Scientist: The target is a transcriptional regulator with an XRE-family HTH domain from Micrococcaceae, possibly just one domain of the protein, and the binder is a nanobody.

Target sequence: MINETAQRVAKAIKKREGATVYGVAKETGIPRTTLIRKLAGGTDFTVYELARIAIALDVDPNSLLPKEFKTEHRSAA

Starting design: QVQLVESGGGSVQPGESLRLSCQASGRLSDLLSVAWYRQAPGKQRELVARIMSEGPAKYGDSAWGRFTISRDNTRNTVYLQMTSLNVEDTAVYYCNGYLLDRRRILHLIEYWGRGTQVTVSS

The two are predicted to dock like this:
């Protein structure tokens, strides 16, 4: 497994109706060529890039991390 | 801690304009994204507009090219300029923001304002 985060981001884009790599790049401000390269497993996503992607896709940001890096927490009451 | 306070709501007639403001108690530039949502009676809350720290604004279908989101970091305020209002725009409008918690890996803290009522009626 070369890059589990890239696989999870790609899956999240595919699962979201109407989402495209182009649309995510536009909304997040990540250059399209950078996003494509990182999705292909080139270089790792930064924390800020993952945060913007999670907001754009309306997903829990922890769903984009490998299991080993997930934090355990609960929503504040 | 960030507090978001909306203002600028009110009653207007169809075709009129209204500008909503959302003032942040912390530094607006620290928020990764700020957005406007709305909820009409009996309907689910829906995205109206979002602006992130980088990139162009995103608009929900309800905006129909009539609304513009902008931010002024020096005034710690996000605006929603609404034009060509119609009755279907009647709703409570909420300011929303995300803060990236720098103390934890990939941890987002979500903030909501209390909302401001917009009523469009003839």
């Amino acid at each position: 497994m070369i890059n589990e985060t890239a696989q999870r981001v790609a899956k999240a884009i595919k699962k979201r109706e109407g989402a495209t790599v182009y649309g995510v790049a536009k909304e997040t401000g990540i250059p399209r060529t950078t996003l494509i390269r990182k999705l292909a497993g080139g270089t790792d996503f930064t924390v800020y890039e993952l945060a913007r992607i999670a907001i754009a896709l309306d997903v829990d940001p922890n769903s984009l991390l490998p299991k080993e890096f997930k934090t355990e927490h609960r929503s504040a009451a | 801690q960030v507090q978001l306070v909306e203002s600028g709501g009110g009653s207007v007639q169809p075709g009129e304009s209204l500008r909503l403001s959302c003032q942040a108690s912390g530094r607006l530039s620290d928020l990764l994204s700020v957005a406007w949502y709305r909820q009409a009676p009996g309907k689910q809350r829906e995205l109206v507009a979002r602006i992130m720290s980088e990139g162009p604004a995103k608009y929900g279908d309800s905006a129909w090219g009539r609304f513009t989101i902008s931010r002024d970091n020096t005034r710690n305020t996000v605006y929603l300029q609404m034009t060509s209002l119609n009755v279907e725009d009647t709703a409570v409008y909420y300011c929303n923001g995300y803060l990236l918690d720098r103390r934890r890996i990939l941890h987002l803290i979500e903030y909501w304002g209390r909302g401001t009522q917009v009523t469009v009626s003839s």

How does this design sit on the target?

Colleague: Every structure and outcome here is a computed prediction, untested by experiment. Numbering runs sequentially along each chain, without an antibody scheme.

The binder's L32, S33, R50, M52, Y98 and L108 gather around I55 on a target helix. In CDR2, R50 and K58 form salt bridges with target E27, while S53 hydrogen-bonds to target R52. In CDR3, L100 and L106 cover a largely nonpolar surface that includes target V47, A51 and L65.

Scientist: With that design as the parent, what does M52W/E54Q/G55T in CDR2 do?

Colleague: It is predicted to be very harmful. In the parent, M52 lies against target R52, I55 and A56, E54 rests on R52, and G55 grazes K26 and G29. The variant has no reliable pose. A bulky tryptophan or the loss of glycine's flexibility could be responsible, but this step cannot separate the substitutions.

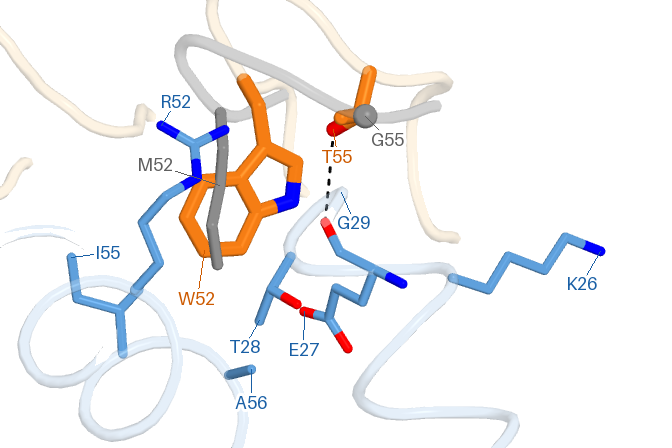
M52W and G55T are shown with old side chains in gray, new ones in orange, and target residues including K26, R52 and I55 in blue. Dashes in these pictures mark polar contacts in a single prediction; the text counts only contacts that most of the models share.

Scientist: What about L106Y in CDR3?

Colleague: The prediction is that it does great harm. Leucine nestles among target L50, A51, P61 and L65, whereas with tyrosine the binder cannot be placed with confidence. A rigid ring with a polar tip probably fits this hydrophobic patch poorly.

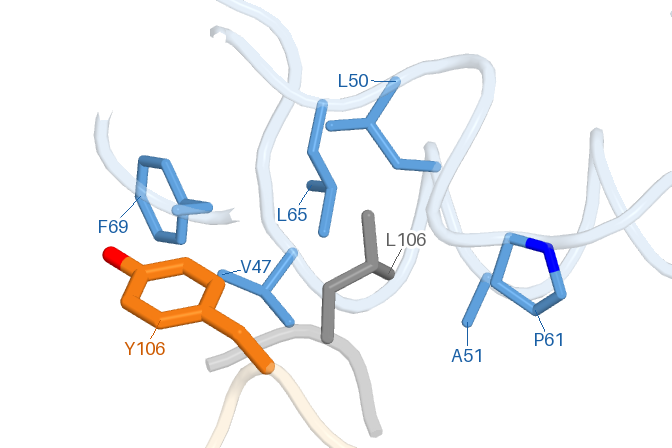
L106Y is shown among target V47, L50, A51, P61, L65 and F69.

Scientist: And removing that side chain with L106G?

Colleague: That is predicted to be harmful, though less so. Glycine makes a backbone-to-backbone hydrogen bond with target N62, but the leucine's packing disappears, and binder L32 loses touch with target R52. The new bond apparently cannot replace the buried nonpolar surface.

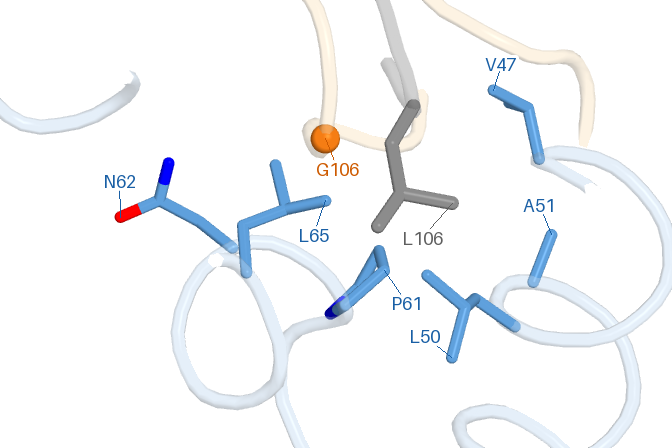
L106G appears with target L50, A51, P61, N62 and L65.

Scientist: How does R50K in CDR2 fare?

Colleague: It comes out as harmful in the prediction. Lysine keeps the salt bridge to target E27 and the packing against I55, and adds a hydrogen bond to the I55 backbone. However, binder L32 loses its contacts with target A51 and R52, so the cost may lie elsewhere in the interface.

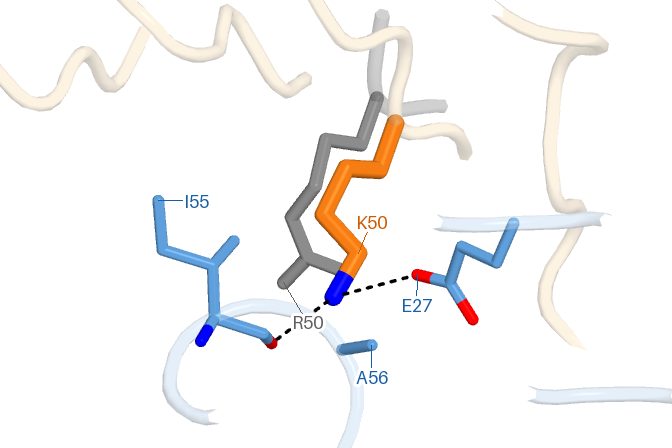
R50K is drawn beside target E27, I55 and A56.

Scientist: What happens with G55Y/L106M/L108Y, across CDR2 and CDR3?

Colleague: This step is predicted to be harmless but no improvement, so the parent stays. Y55 leans on target K26, which glycine only brushed. M106 keeps the leucine's partners and adds target V47. Y108 retains target I55 and P61, adds packing with A51, H73 and R74, and hydrogen-bonds to the A51 backbone, while its own backbone pairs with H73 and S75.

The pose also shifts. Target R52 gains hydrogen bonds from the backbones of binder L31, L32 and M52 but loses its bond to S53 and its packing with L32, and binder R50 loses its salt bridge. Gains and losses seem to cancel.

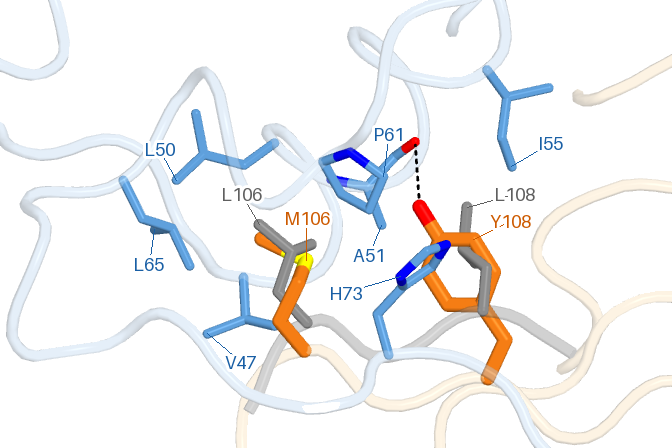
L106M and L108Y are shown with target V47, A51, I55, P61, L65 and H73.

Scientist: What does M52D do in CDR2?

Colleague: It is predicted to be severely harmful. Methionine's fit against target R52, I55 and A56 gives way to an uncertain pose. Aspartate is short and charged, so it probably gives up nonpolar contact and is costly to shield from water.

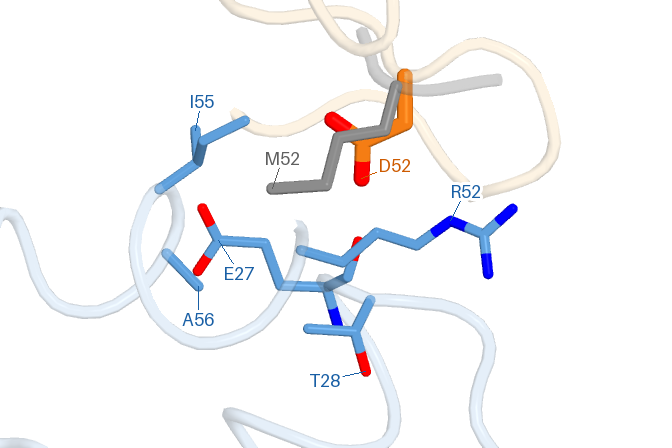
M52D is overlaid on the parent's pose near target E27, T28, R52, I55 and A56.

Scientist: And S33Y/R50G/L100G, with a substitution in each CDR?

Colleague: Together they are predicted to be very harmful. In the parent, S33 and R50 touch target I55, R50 pairs with E27, and L100 covers V47 and Y48. No dependable pose remains. The glycines remove contacting side chains and tyrosine may crowd the helix, but the blame cannot be divided.

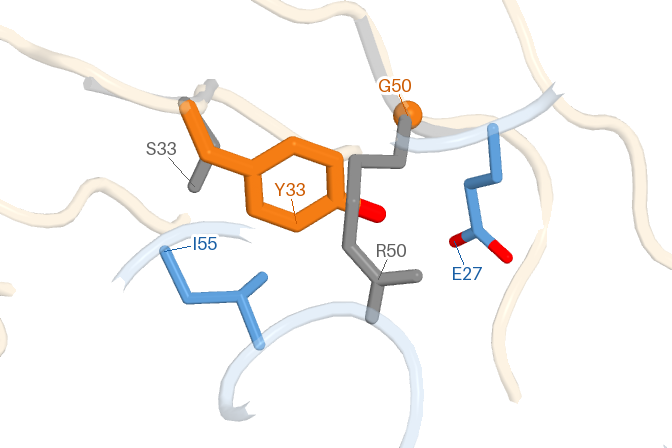
S33Y and R50G are placed on the parent's pose beside target E27 and I55.

Scientist: What comes of R102L in CDR3?

Colleague: The substitution is predicted to be harmless, with no gain, and is not kept. Arginine and leucine both just skim target Y48, which suggests the position is too peripheral for this change in charge to matter.

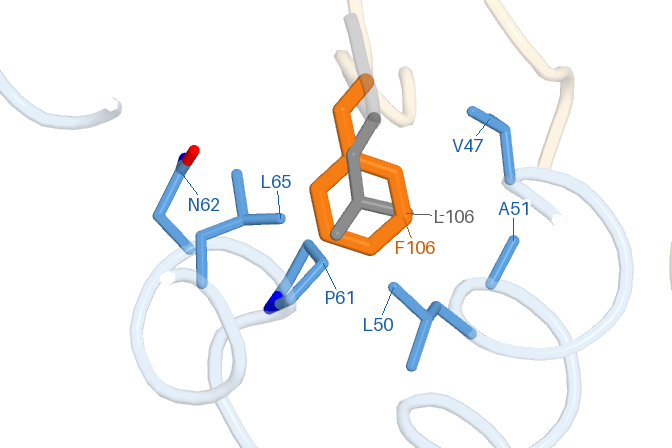
R102L is not the subject of this view, which shows L106F with target V47, L50, A51, P61, N62 and L65.

Scientist: L106F in CDR3 is the step just before R102L. How does it compare with the same parent?

Colleague: It is predicted to be harmful. Leucine's seat among target L50, A51, P61 and L65 is replaced by no trustworthy pose. Phenylalanine is hydrophobic and lacks tyrosine's hydroxyl, so shape probably matters here as well as polarity. That contrasts with the apparent tolerance of binder position 102.

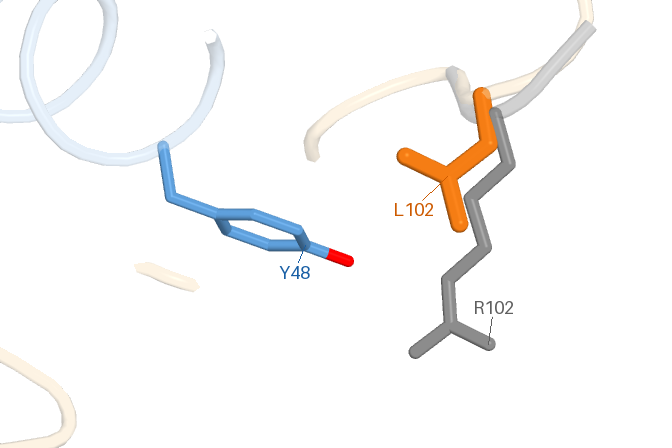
R102L is shown next to target Y48.

Scientist: How about S33H/G55A/L108E, again spanning the CDRs?

Colleague: Great harm is predicted. The parent's S33 meets target I55, G55 lies at the edge of K26 and G29, and L108 covers I55 and P61. The variant's placement is unreliable. Putting glutamate against nonpolar residues is a plausible cause, though the other substitutions may contribute.

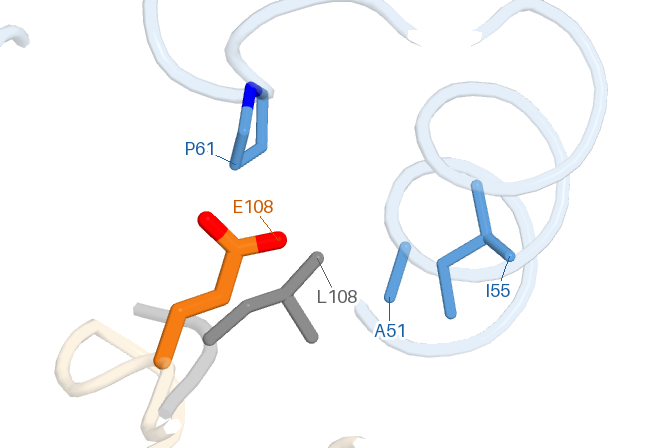
L108E is overlaid on the parent's pose with target A51, I55 and P61.

Scientist: What does L100F in CDR3 do?

Colleague: It is predicted to be harmful. Leucine contacts target V47 and Y48, while phenylalanine keeps V47 and trades Y48 for A51. The flat ring seems to match this part of the helix less well than the branched chain.

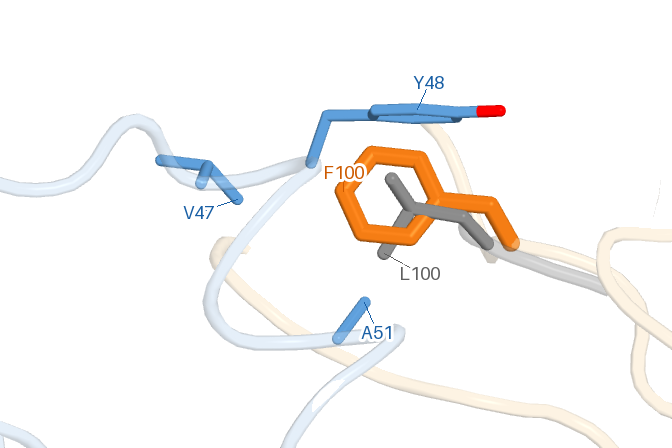
L100F appears against target V47, Y48 and A51.

Scientist: And K58T/R104P/L106T, in CDR2 and CDR3?

Colleague: That combination is predicted to be strongly harmful. It removes the lysine that pairs with target E27, an arginine that lightly touches T71 and H73, and the leucine on the hydrophobic patch. No convincing pose emerges. Lost charge pairing, lost packing and a loop constrained by proline could each play a part.

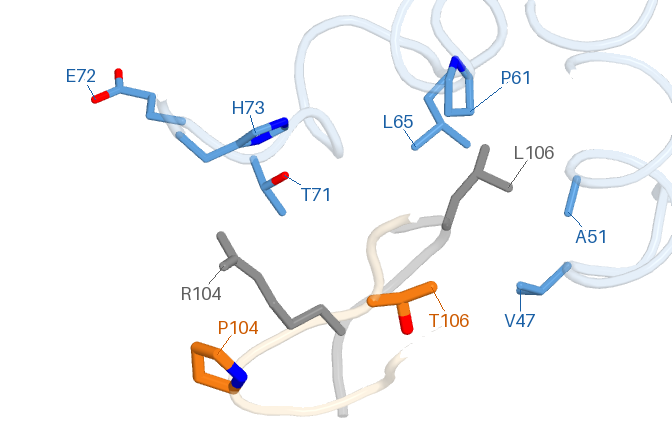
L106T and R104P are set on the parent's pose near target V47, A51, P61, L65, T71 and H73.

Scientist: What about P56N/L99Q/I105F, in the same loops?

Colleague: This step is predicted to be helpful, and the variant becomes the parent. Where I105 hardly reached target L65, F105 rests against both V47 and L65. N56 replaces proline's packing on target K26 with a hydrogen bond to its backbone. Position 99 has no lasting target contact either way, and binder M52 loses contact with target R52 and A56. Wider hydrophobic coverage and the new bond may both help, but neither is tested alone.

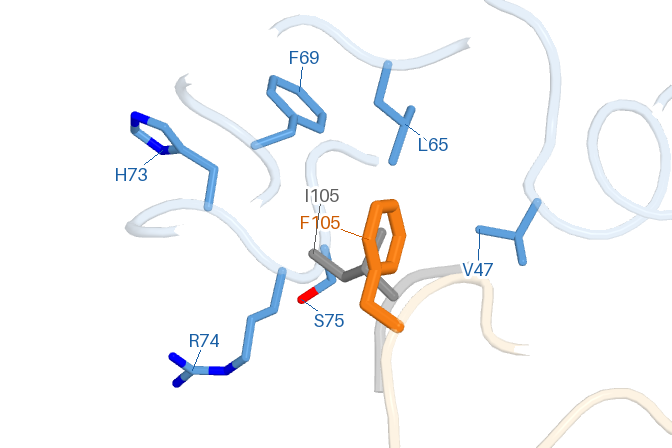
I105F is shown with target V47, L65, F69, H73, R74 and S75.

Scientist: How does R50K fare in this parent?

Colleague: Again it is predicted to be harmful, so arginine stays. Here R50 simply lies against target I55. Lysine instead makes a salt bridge with E27 and a hydrogen bond to the I55 backbone, and binder M52 regains target R52. These contacts do not explain the decline.

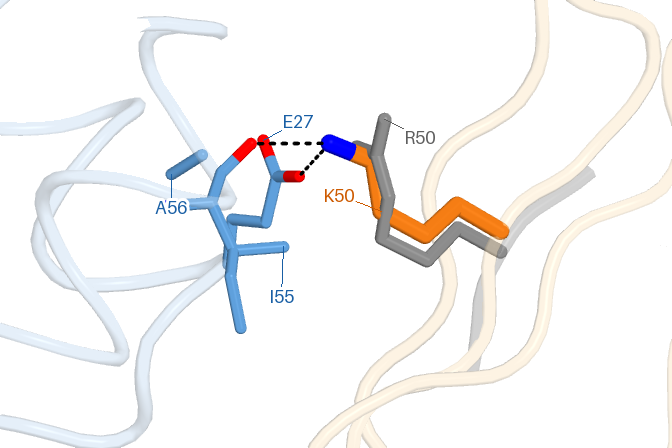
R50K appears with target E27, I55 and A56.

Scientist: What does A57P in CDR2 do?

Colleague: It is predicted to be helpful and is carried forward. Neither alanine nor proline holds a contact with the target, but the neighbours rearrange. Binder R50 gains a hydrogen bond to the target A56 backbone, and M52 picks up target T28 and R52. Meanwhile, N56 loses a hydrogen bond to the target K26 backbone, and K58 loses its salt bridge with E27. Proline restricts the backbone, so it may favor a loop shape that fits better.

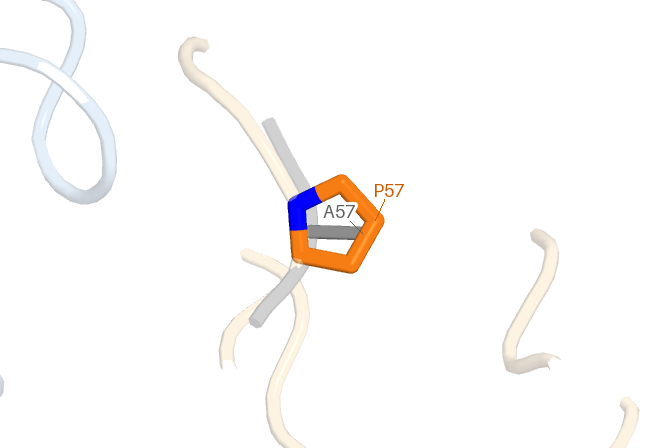
A57P is shown with no target residue near enough to draw.

Scientist: And S29L/S53L/E110S, one in each CDR?

Colleague: These are predicted to be harmless overall, without benefit, and are not kept. Positions 29 and 110 make no persistent target contact before or after. L53 gives up serine's hydrogen bonds to target Y48 and R52, so those bonds may be dispensable, unless the other substitutions compensate.

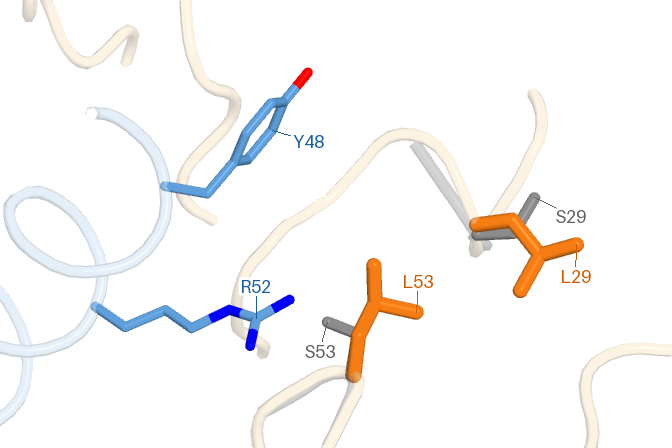
S53L and S29L are drawn with target Y48 and R52.

Scientist: Which design is best overall?

Colleague: It is the starting design with P56N/A57P/L99Q/I105F. It is predicted to be far better than the start, with moderate confidence in its interface.

Final design: QVQLVESGGGSVQPGESLRLSCQASGRLSDLLSVAWYRQAPGKQRELVARIMSEGNPKYGDSAWGRFTISRDNTRNTVYLQMTSLNVEDTAVYYCNGYQLDRRRFLHLIEYWGRGTQVTVSS

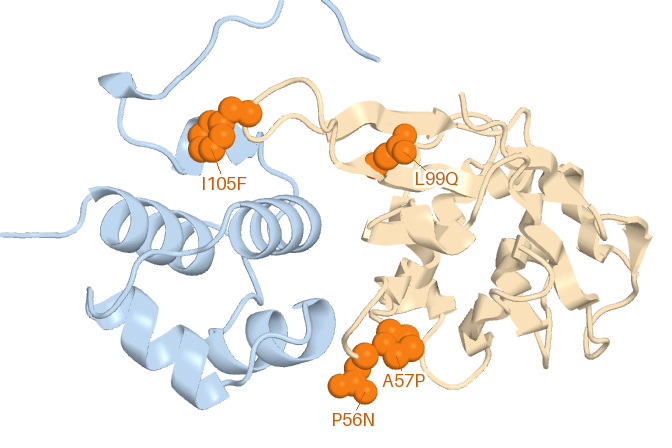
The whole final complex shows the target in pale blue and the binder in pale orange, with side chains that differ from the start as orange spheres.

Scientist: What does this target want from a binder?

Colleague: The predictions favor close, mostly nonpolar packing around target I55, supplied by binder L32, S33, M52, Y98 and L108. They also favor covering the patch of target V47, L50, A51, P61 and L65 with binder L100, F105 and L106. Leucine does better than phenylalanine at both 100 and 106, and flexible methionine at 106 is tolerated in one combination.

In CDR2, they favor arginine at 50, which pairs with target E27 in the final design, methionine at 52, and proline at 57, probably for loop shape. Around these, binder E54 forms a salt bridge with target R52, and N56 bonds backbone to backbone with target K26.

They argue against aspartate at 52, lysine at 50, and glycine or the tested aromatic rings at 106. Glutamate at 108 is also suspect, though it appears only alongside other substitutions.